Nanobody binding to a RelE/ParE family toxin from Shewanella algae

The surface covered by this nanobody runs from a lysine-bearing helix, across an adjoining loop and strand, to a short turn containing a proline. It mixes positive charges with hydrophobic side chains, and belongs to the RelE/ParE family toxin of a type II toxin-antitoxin system in Shewanella algae. All structures and binding effects described here are inferred by computation, and none is measured.

Target sequence: MNMNYSVVWEDDGVSDRLQHIEHLFENAGEAVAVKANNKVSSATDLLSASPYMGVGWSGKGRRLNIPALKISLFYSVDDEMKEVRISRMLHNSIRL

Starting nanobody: QVQLQESGGGLVQAGGSLRLSCAASGNISRYSIMGWYRQAPGKEREFVASITGDGGTDYADSVKGRFTISRDNAKNTVYLQMNSLKPEDTAVYYCAVYQDTDDDDVGPSLYWGQGTQVTVSS

The two are predicted to dock like this:
Amino acid sequence: MNMNYSVVWEDDGVSDRLQHIEHLFENAGEAVAVKANNKVSSATDLLSASPYMGVGWSGKGRRLNIPALKISLFYSVDDEMKEVRISRMLHNSIRL
Amino acid sequence: QVQLQESGGGLVQAGGSLRLSCAASGNISRYSIMGWYRQAPGKEREFVASITGDGGTDYADSVKGRFTISRDNAKNTVYLQMNSLKPEDTAVYYCAVYQDTDDDDVGPSLYWGQGTQVTVSS
């Protein structure tokens, strides 16, 4: 598989991801937190290979649901720079 | 573990219509996103349309209003109704399935069909 796009986590996305993982660590333990973080990485690896596999969301933004974690990644695709830019990672009960 | 079979491609005059089908074998989760991509000669594969298990749709700007995606979950089949076709719609059309589950131990997967040729003559 050719990985064509780089994955760039914007500051808010980095913060969202860290908060989610820290919450899991504190409330469910290290093994759960590590597995969740790996699942996020697996999802972004697929986005790197196929940036448009998520759904359209609000204007030009896109969303990818990760059902096992009950979260979504919110991202944009910069075709000129070949980047997938992750702007947020939010629990599915939270609406933007 | 998921195999995809496209059908319905062919040659059509500009302004005409075609309907593509893609049947998936194997288990398709309710969290899956089924969709269509296309690749014209000498160009990169581009997104055309997608549909979620609960019926949410998305379209590339170049096809909005002309193409309609639909899905029959009982048959694990996705359709693309292409109306008002233009020569620039000429491409190989690929079915794709993004599959994820709510199982922590199963990672997401992306499956591709073999493609079906659509040629729109002027």

Numbering is sequential along each chain, not an antibody scheme. At the start, the binder's CDR3 lies against target K35, K39, S42, L46, M53, L64 and P67. CDR1 and CDR2 reach target G54 to G56, R62 and P67, while the framework meets target Y52 and K82. Every change is to the binder, and each mutant is made from, and compared with, the best design so far.

P108->M, in CDR3, is predicted to strengthen binding. The proline rests on target S42 and L46, whereas methionine lies along K39, S42 and A43 and makes a backbone hydrogen bond to S42. Its flexible side chain probably follows the helix better, and it restores the backbone NH that proline lacks. The pose also shifts: binder I33 leaves target G54 for N65 and P67, Y37 reaches target M53, F47 leaves target Y52, and D58 loses its salt bridge to target R62. The change is carried forward.

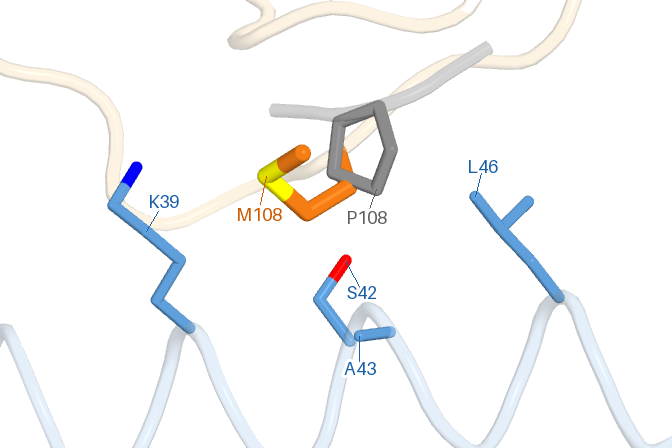
P108->M beside target K39, S42, A43 and L46, with the old side chain gray, the new one orange and target residues blue. Each close-up shows one of several predicted models, with close polar atoms joined by dashes; the text goes by what most predictions agree on, which may be fewer bonds.

Y31->F, in CDR1, leaves predicted binding about the same. Tyrosine touches target P67 and A68, and phenylalanine keeps only A68. The hydroxyl appears to contribute little, and the best design so far retains its tyrosine.

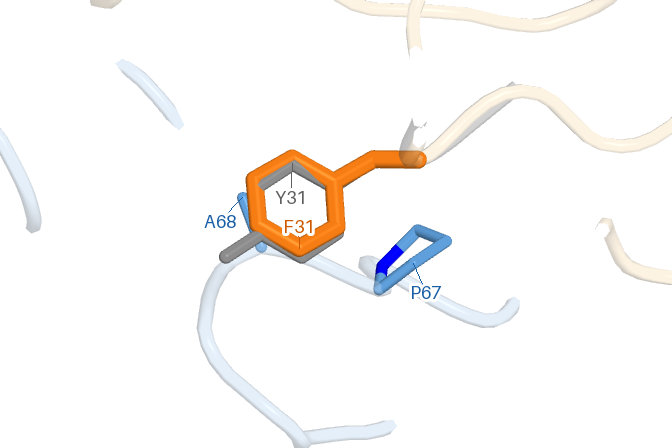
Y31->F with target P67 and A68.

Together, Y31->D, Y98->I, V106->F and L110->M are predicted to weaken binding greatly. No reliable pose emerges. The three CDR3 changes disturb a broad area: Y98 lies on target L46, M53 and L64 and hydrogen-bonds to the N65 backbone, V106 touches target K35 and N38, and L110 covers target L46 and M53. In CDR1, a charge replaces the ring against target P67. No single change can be blamed, and the mutant is dropped.

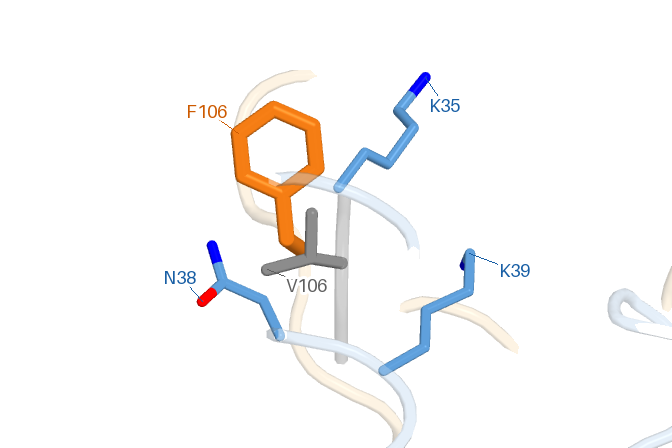
V106->F near target K35, N38 and K39.

The mutant with Y31->F, Y98->N, V106->I and M108->T is predicted to bind much more weakly, and cannot be placed with confidence. Y31->F is neutral alone, so suspicion falls on the CDR3 changes. Asparagine and threonine are short and polar, and probably cannot cover target L46, M53 and L64 or the helix around S42 as Y98 and M108 do. None of the four is kept.

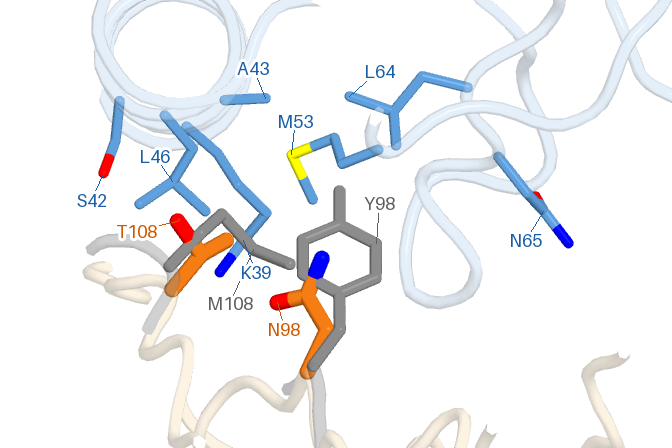
Y98->N and M108->T laid onto the earlier design's pose, with target K39, S42, A43, L46, M53, L64 and N65.

D100->A, in CDR3, is predicted to weaken binding sharply. The aspartate forms a salt bridge with target K39 that alanine cannot make, and the model finds no dependable pose without it. In this design, that charge pair seems to help hold the loop on the helix, so D100 stays.

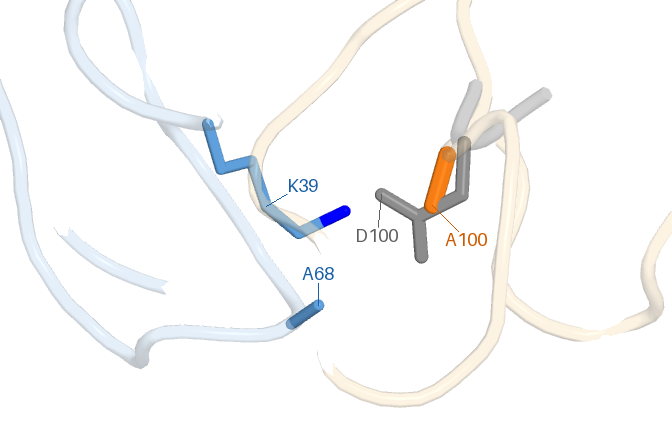
D100->A laid onto the earlier design's pose, with target K39 and A68.

With L110->R, in CDR3, the nanobody is predicted to bind far more weakly. Leucine sits against target L46 and M53, while the arginine mutant has no well-defined placement. A charged group is probably a poor partner for these two nonpolar side chains. The change is discarded.

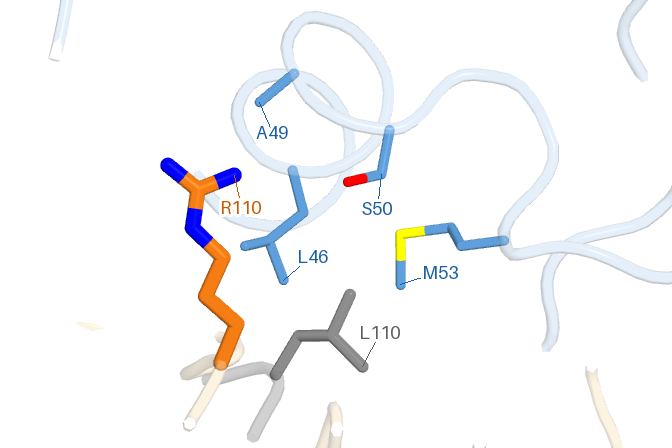
L110->R near target L46, A49, S50 and M53.

Combining I33->P, D58->Y, D100->Y and G107->D is predicted to weaken binding severely, and leaves the pose uncertain. The two tyrosines remove salt bridges, from D58 in CDR2 to target R63 and from D100 to target K39. Proline replaces the CDR1 isoleucine on target N65 and P67, and aspartate adds charge where CDR3 brushes target K39 and S42. The lost bridges are a plausible cause, though not an isolated one. The set is dropped.

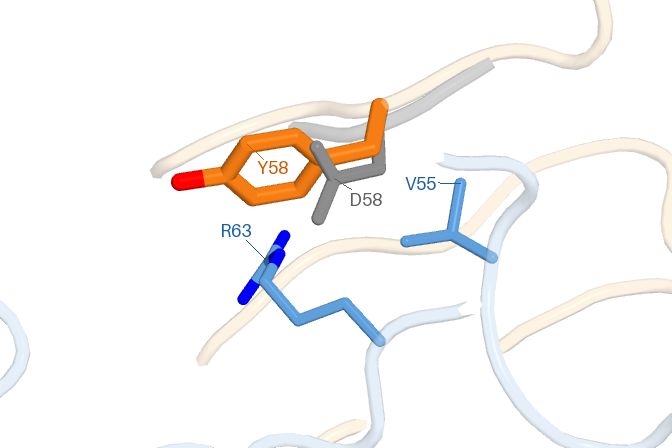
D58->Y laid onto the earlier design's pose, with target V55 and R63.

Y31->W, I33->V, D100->N and G107->L give a mutant that is also predicted to bind much more weakly. It has no trustworthy pose. Asparagine resembles aspartate in shape but has no charge to pair with target K39. Meanwhile, both CDR1 residues on target P67 change size, and a bulky leucine appears next to the target helix. These effects cannot be separated, and nothing is carried forward.

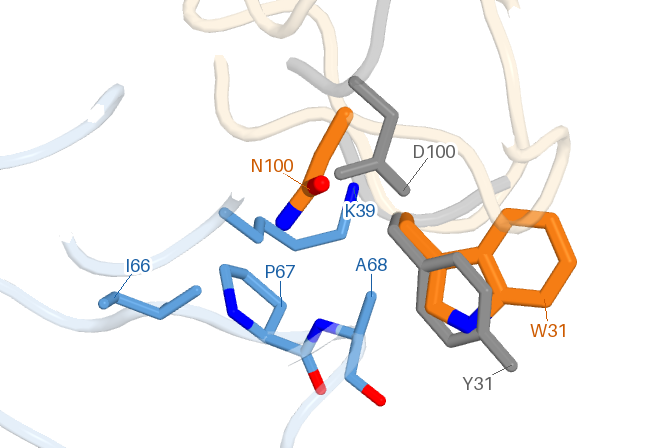
D100->N and Y31->W laid onto the earlier design's pose, with target K39, I66, P67 and A68.

G53->S, in CDR2, is predicted to make the nanobody bind more tightly. Neither residue has a lasting contact with the target, so the contacts do not explain the gain. Serine may restrain the loop more than glycine does, but that is conjecture. This mutant becomes the best design so far.

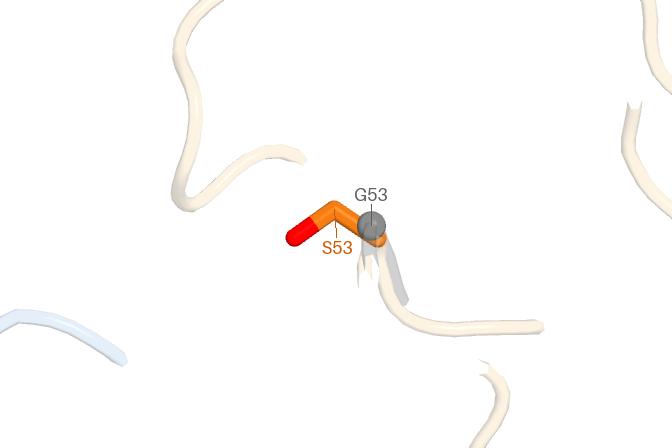
G53->S, with no target residue close enough to be drawn.

Y98->T is predicted to weaken binding greatly, and the complex no longer settles into a clear pose. Tyrosine spans target L46, M53 and L64 and hydrogen-bonds to the backbone of N65. Threonine also has a hydroxyl, but is probably too short to do either job. Y98 is retained.

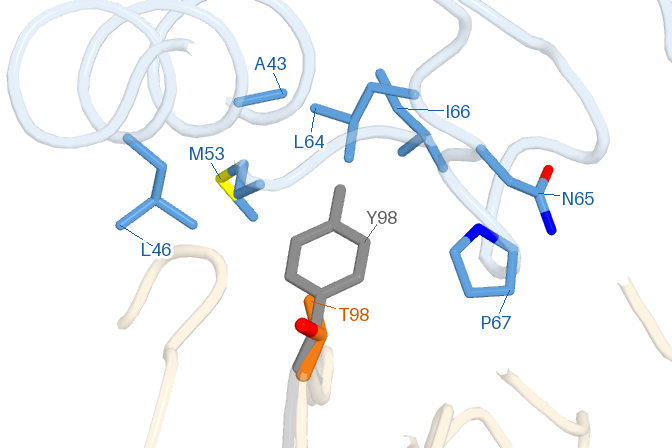
Y98->T with target L46, M53, L64, N65 and nearby residues.

The L110->T mutant is predicted to bind far more weakly. Leucine's contact with target L46 and M53 gives way to an unresolved pose. Since a small polar residue fares as badly as the long, charged arginine, this position seems to need hydrophobic bulk. The leucine stays.

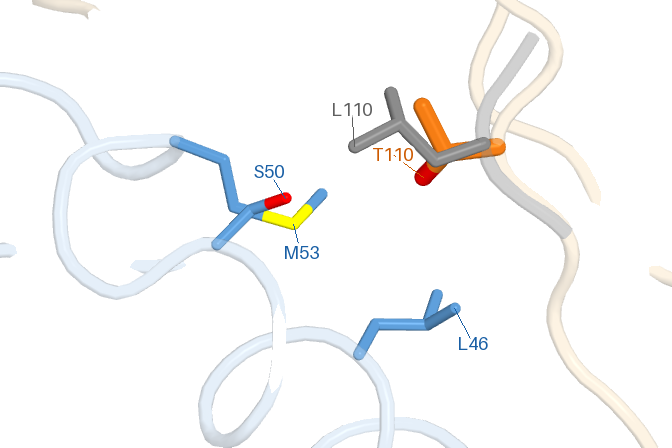
L110->T with target L46, S50 and M53.

Y31->R, Y59->R, Y98->L and D105->T are together predicted to weaken binding by a wide margin. Arginine at 31 keeps target A68 but loses P67, and arginine at 59, in CDR2, loses a faint contact with target V55. Leucine at 98 holds only target M53, giving up L46, L64 and the N65 hydrogen bond. Threonine at 105, in CDR3, loses both the salt bridge to target K35 and a backbone hydrogen bond to K39. Binder V106 and M108 also lose helix contacts. New links from D100 to target A68 and from T101 to target K39 apparently do not compensate, and the mutant is set aside.

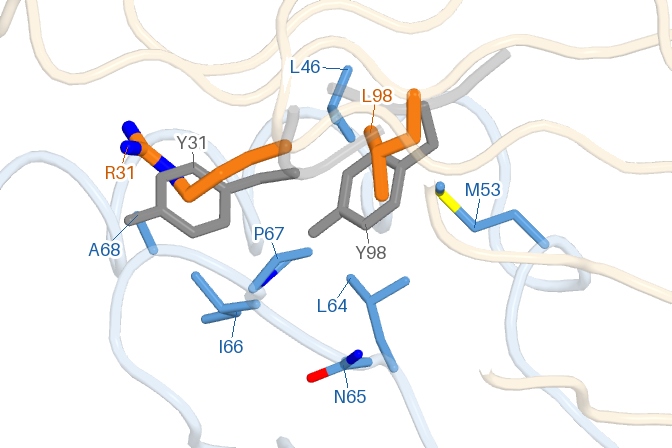
Y98->L and Y31->R with target L46, M53, L64, N65, I66, P67 and A68.

G107->L is predicted to weaken binding substantially. Glycine grazes target K39 and S42, and leucine grazes only S42. Binder M108 gains target I66, but D105 loses its backbone hydrogen bond to target K39, and V106 leaves target K35 and N38. The protruding side chain seems to displace its neighbours while adding little itself, and it is not kept.

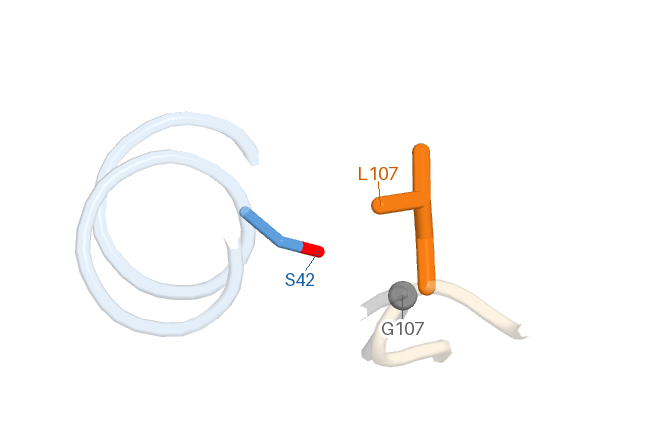
G107->L beside target S42.

With Y31->F, D100->A, G107->P and S109->R, the nanobody is predicted to bind more tightly. The pose shifts, and both F31 and A100 rest on target P67, a suitable partner for nonpolar groups. P107 has no steady contact, and R109, also in CDR3, only skims target L46, as serine does. Binder I33 moves from target N65 and P67 back to G54 and V55, E44 regains its salt bridge to target K82, and Y37 leaves target M53.

D100->A is very costly alone in the earlier design, so the bridge to target K39 appears dispensable in the new arrangement. Proline may reshape CDR3, but no one change can take the credit. All four are carried forward.

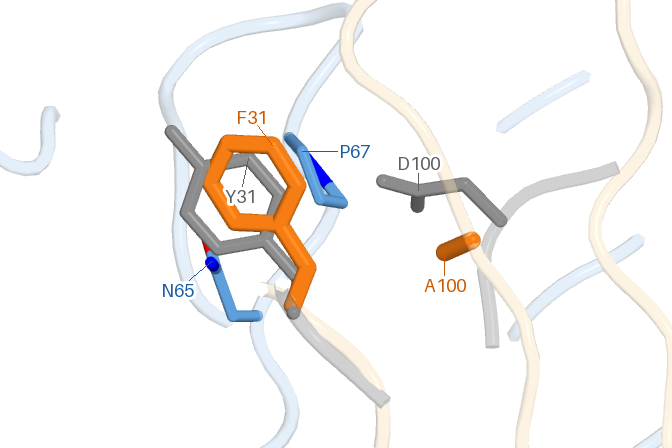
Y31->F and D100->A with target N65 and P67, the old binder laid onto the new pose.

A100->S is predicted to weaken binding markedly. Alanine lies against target P67, while serine holds no steady contact. Serine may offer neither a snug nonpolar fit nor aspartate's charge pairing, although one lost contact hardly explains so large an effect. A100 remains.

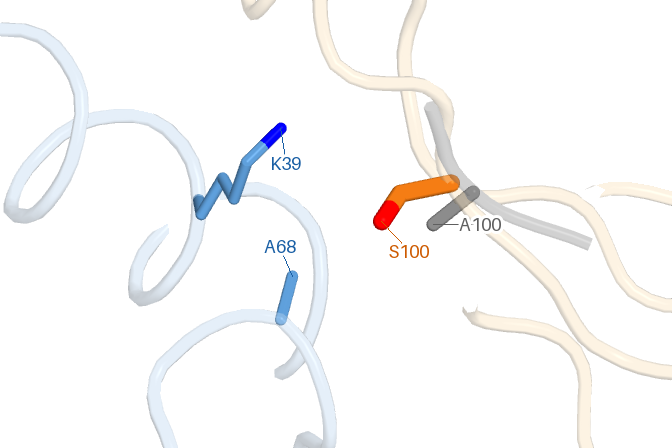
A100->S with target K39 and A68, the old binder laid onto the new pose.

The combination F31->D, S50->T, D103->E and V106->G is predicted to bind much more weakly, with no credible pose. S50 in CDR2 and D103 and V106 in CDR3 make only glancing contacts, with target G54, A68 and K39 respectively. Replacing the ring on target P67 with a charge is a likely cost, but glycine could also loosen CDR3. The mutant is discarded.

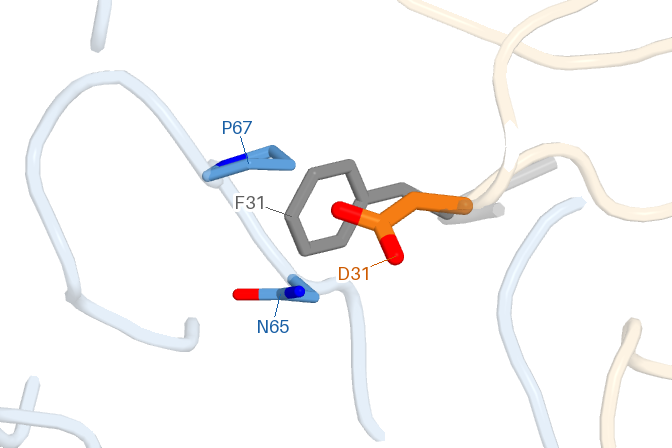
F31->D laid onto the earlier design's pose, with target N65 and P67.

Y98->F, A100->E, T101->D and M108->P, all in CDR3, are predicted to weaken binding heavily. The model cannot place this mutant reliably. Phenylalanine lacks the hydroxyl that probably bonds to target N65, and proline removes the methionine lying on target K39, S42, A43 and I66. The new acids sit where A100 meets target P67 and T101 pairs backbone to backbone with target A68. Any of these could matter, and none is kept.

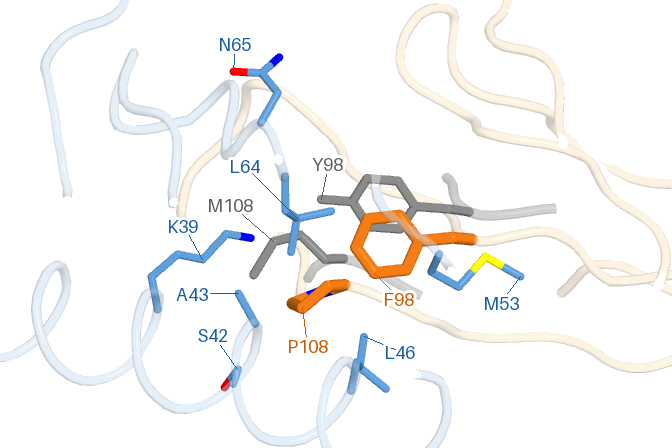
M108->P and Y98->F with target K39, S42, A43, L46, M53, L64 and N65.

M108->L makes no real difference to predicted binding. Leucine keeps target K39, A43 and I66 and loses S42. Elsewhere, binder Y98 gains target L46, L110 gains target M53, and V106 forms a backbone hydrogen bond to target K39. Either aliphatic side chain seems to fit, and the best design so far keeps methionine.

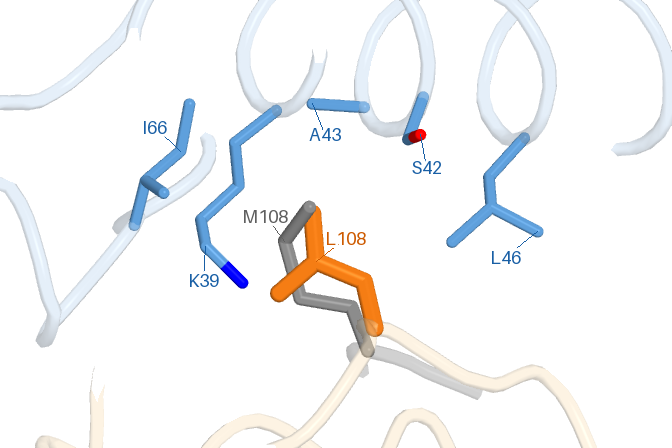
M108->L with target K39, S42, A43, L46 and I66.

Y98->P is predicted to weaken binding drastically, leaving no convincing pose. Proline is unlikely to reach across target M53 and L64 or replace the hydrogen bond to N65, and it may distort the base of CDR3. The change is dropped.

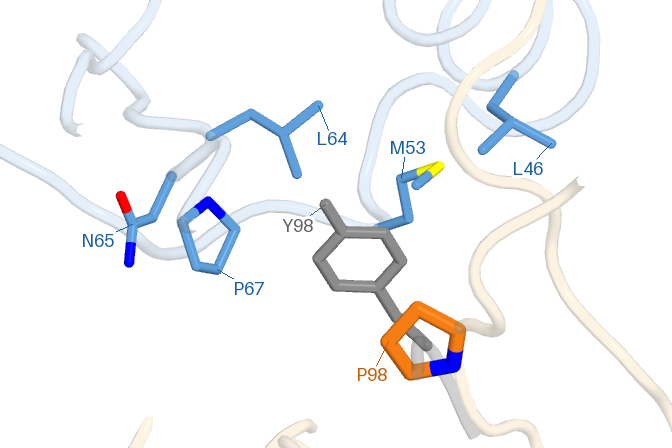
Y98->P laid onto the earlier design's pose, with target L46, M53, L64, N65 and P67.

The best design overall carries Y31->F, G53->S, D100->A, G107->P, P108->M and S109->R. It is predicted to bind far more tightly than the starting nanobody, and its interface is modelled with confidence.

Final nanobody: QVQLQESGGGLVQAGGSLRLSCAASGNISRFSIMGWYRQAPGKEREFVASITSDGGTDYADSVKGRFTISRDNAKNTVYLQMNSLKPEDTAVYYCAVYQATDDDDVPMRLYWGQGTQVTVSS

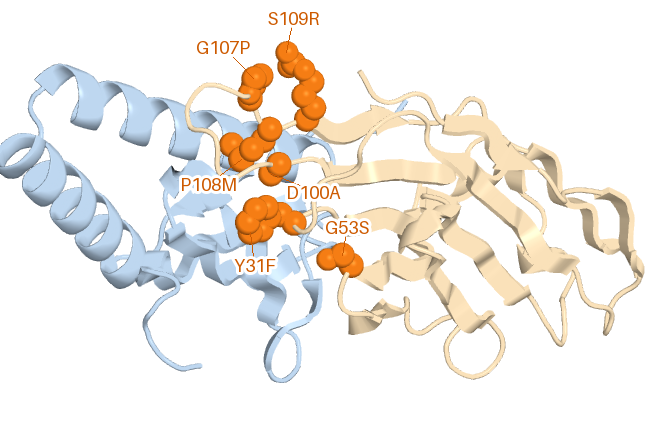
The whole final complex, with the target pale blue, the binder pale orange and the side chains that differ from the start as orange spheres.

Against this target, the predictions favor a CDR3 built around tyrosine at 98, which covers target M53 and L64 and hydrogen-bonds to the N65 backbone. Every mutant that replaces it fares much worse, although only threonine and proline are tested alone. They also favor methionine or leucine at 108, against target K39, A43 and I66, and leucine at 110, near target L46 and M53. At target P67, the preferred design places an aromatic ring at 31 and alanine at 100, with T101 bonded to the A68 backbone. Serine at 53 is favored without a direct contact.

Acidic binder residues meet the target's positive charges: D104 and D105 pair with K35, D58 with R62, and E44 with K82. Binder I33 on target G54 and V55 and F47 on target Y52 extend the interface, though none of these positions is changed in isolation.

The predictions argue against short replacements at 98, arginine or threonine at 110, leucine at 107, and serine in place of A100. Position 100 depends on its surroundings: aspartate is favored while it pairs with target K39, and alanine succeeds only alongside F31, P107 and R109, so those four changes are best kept together.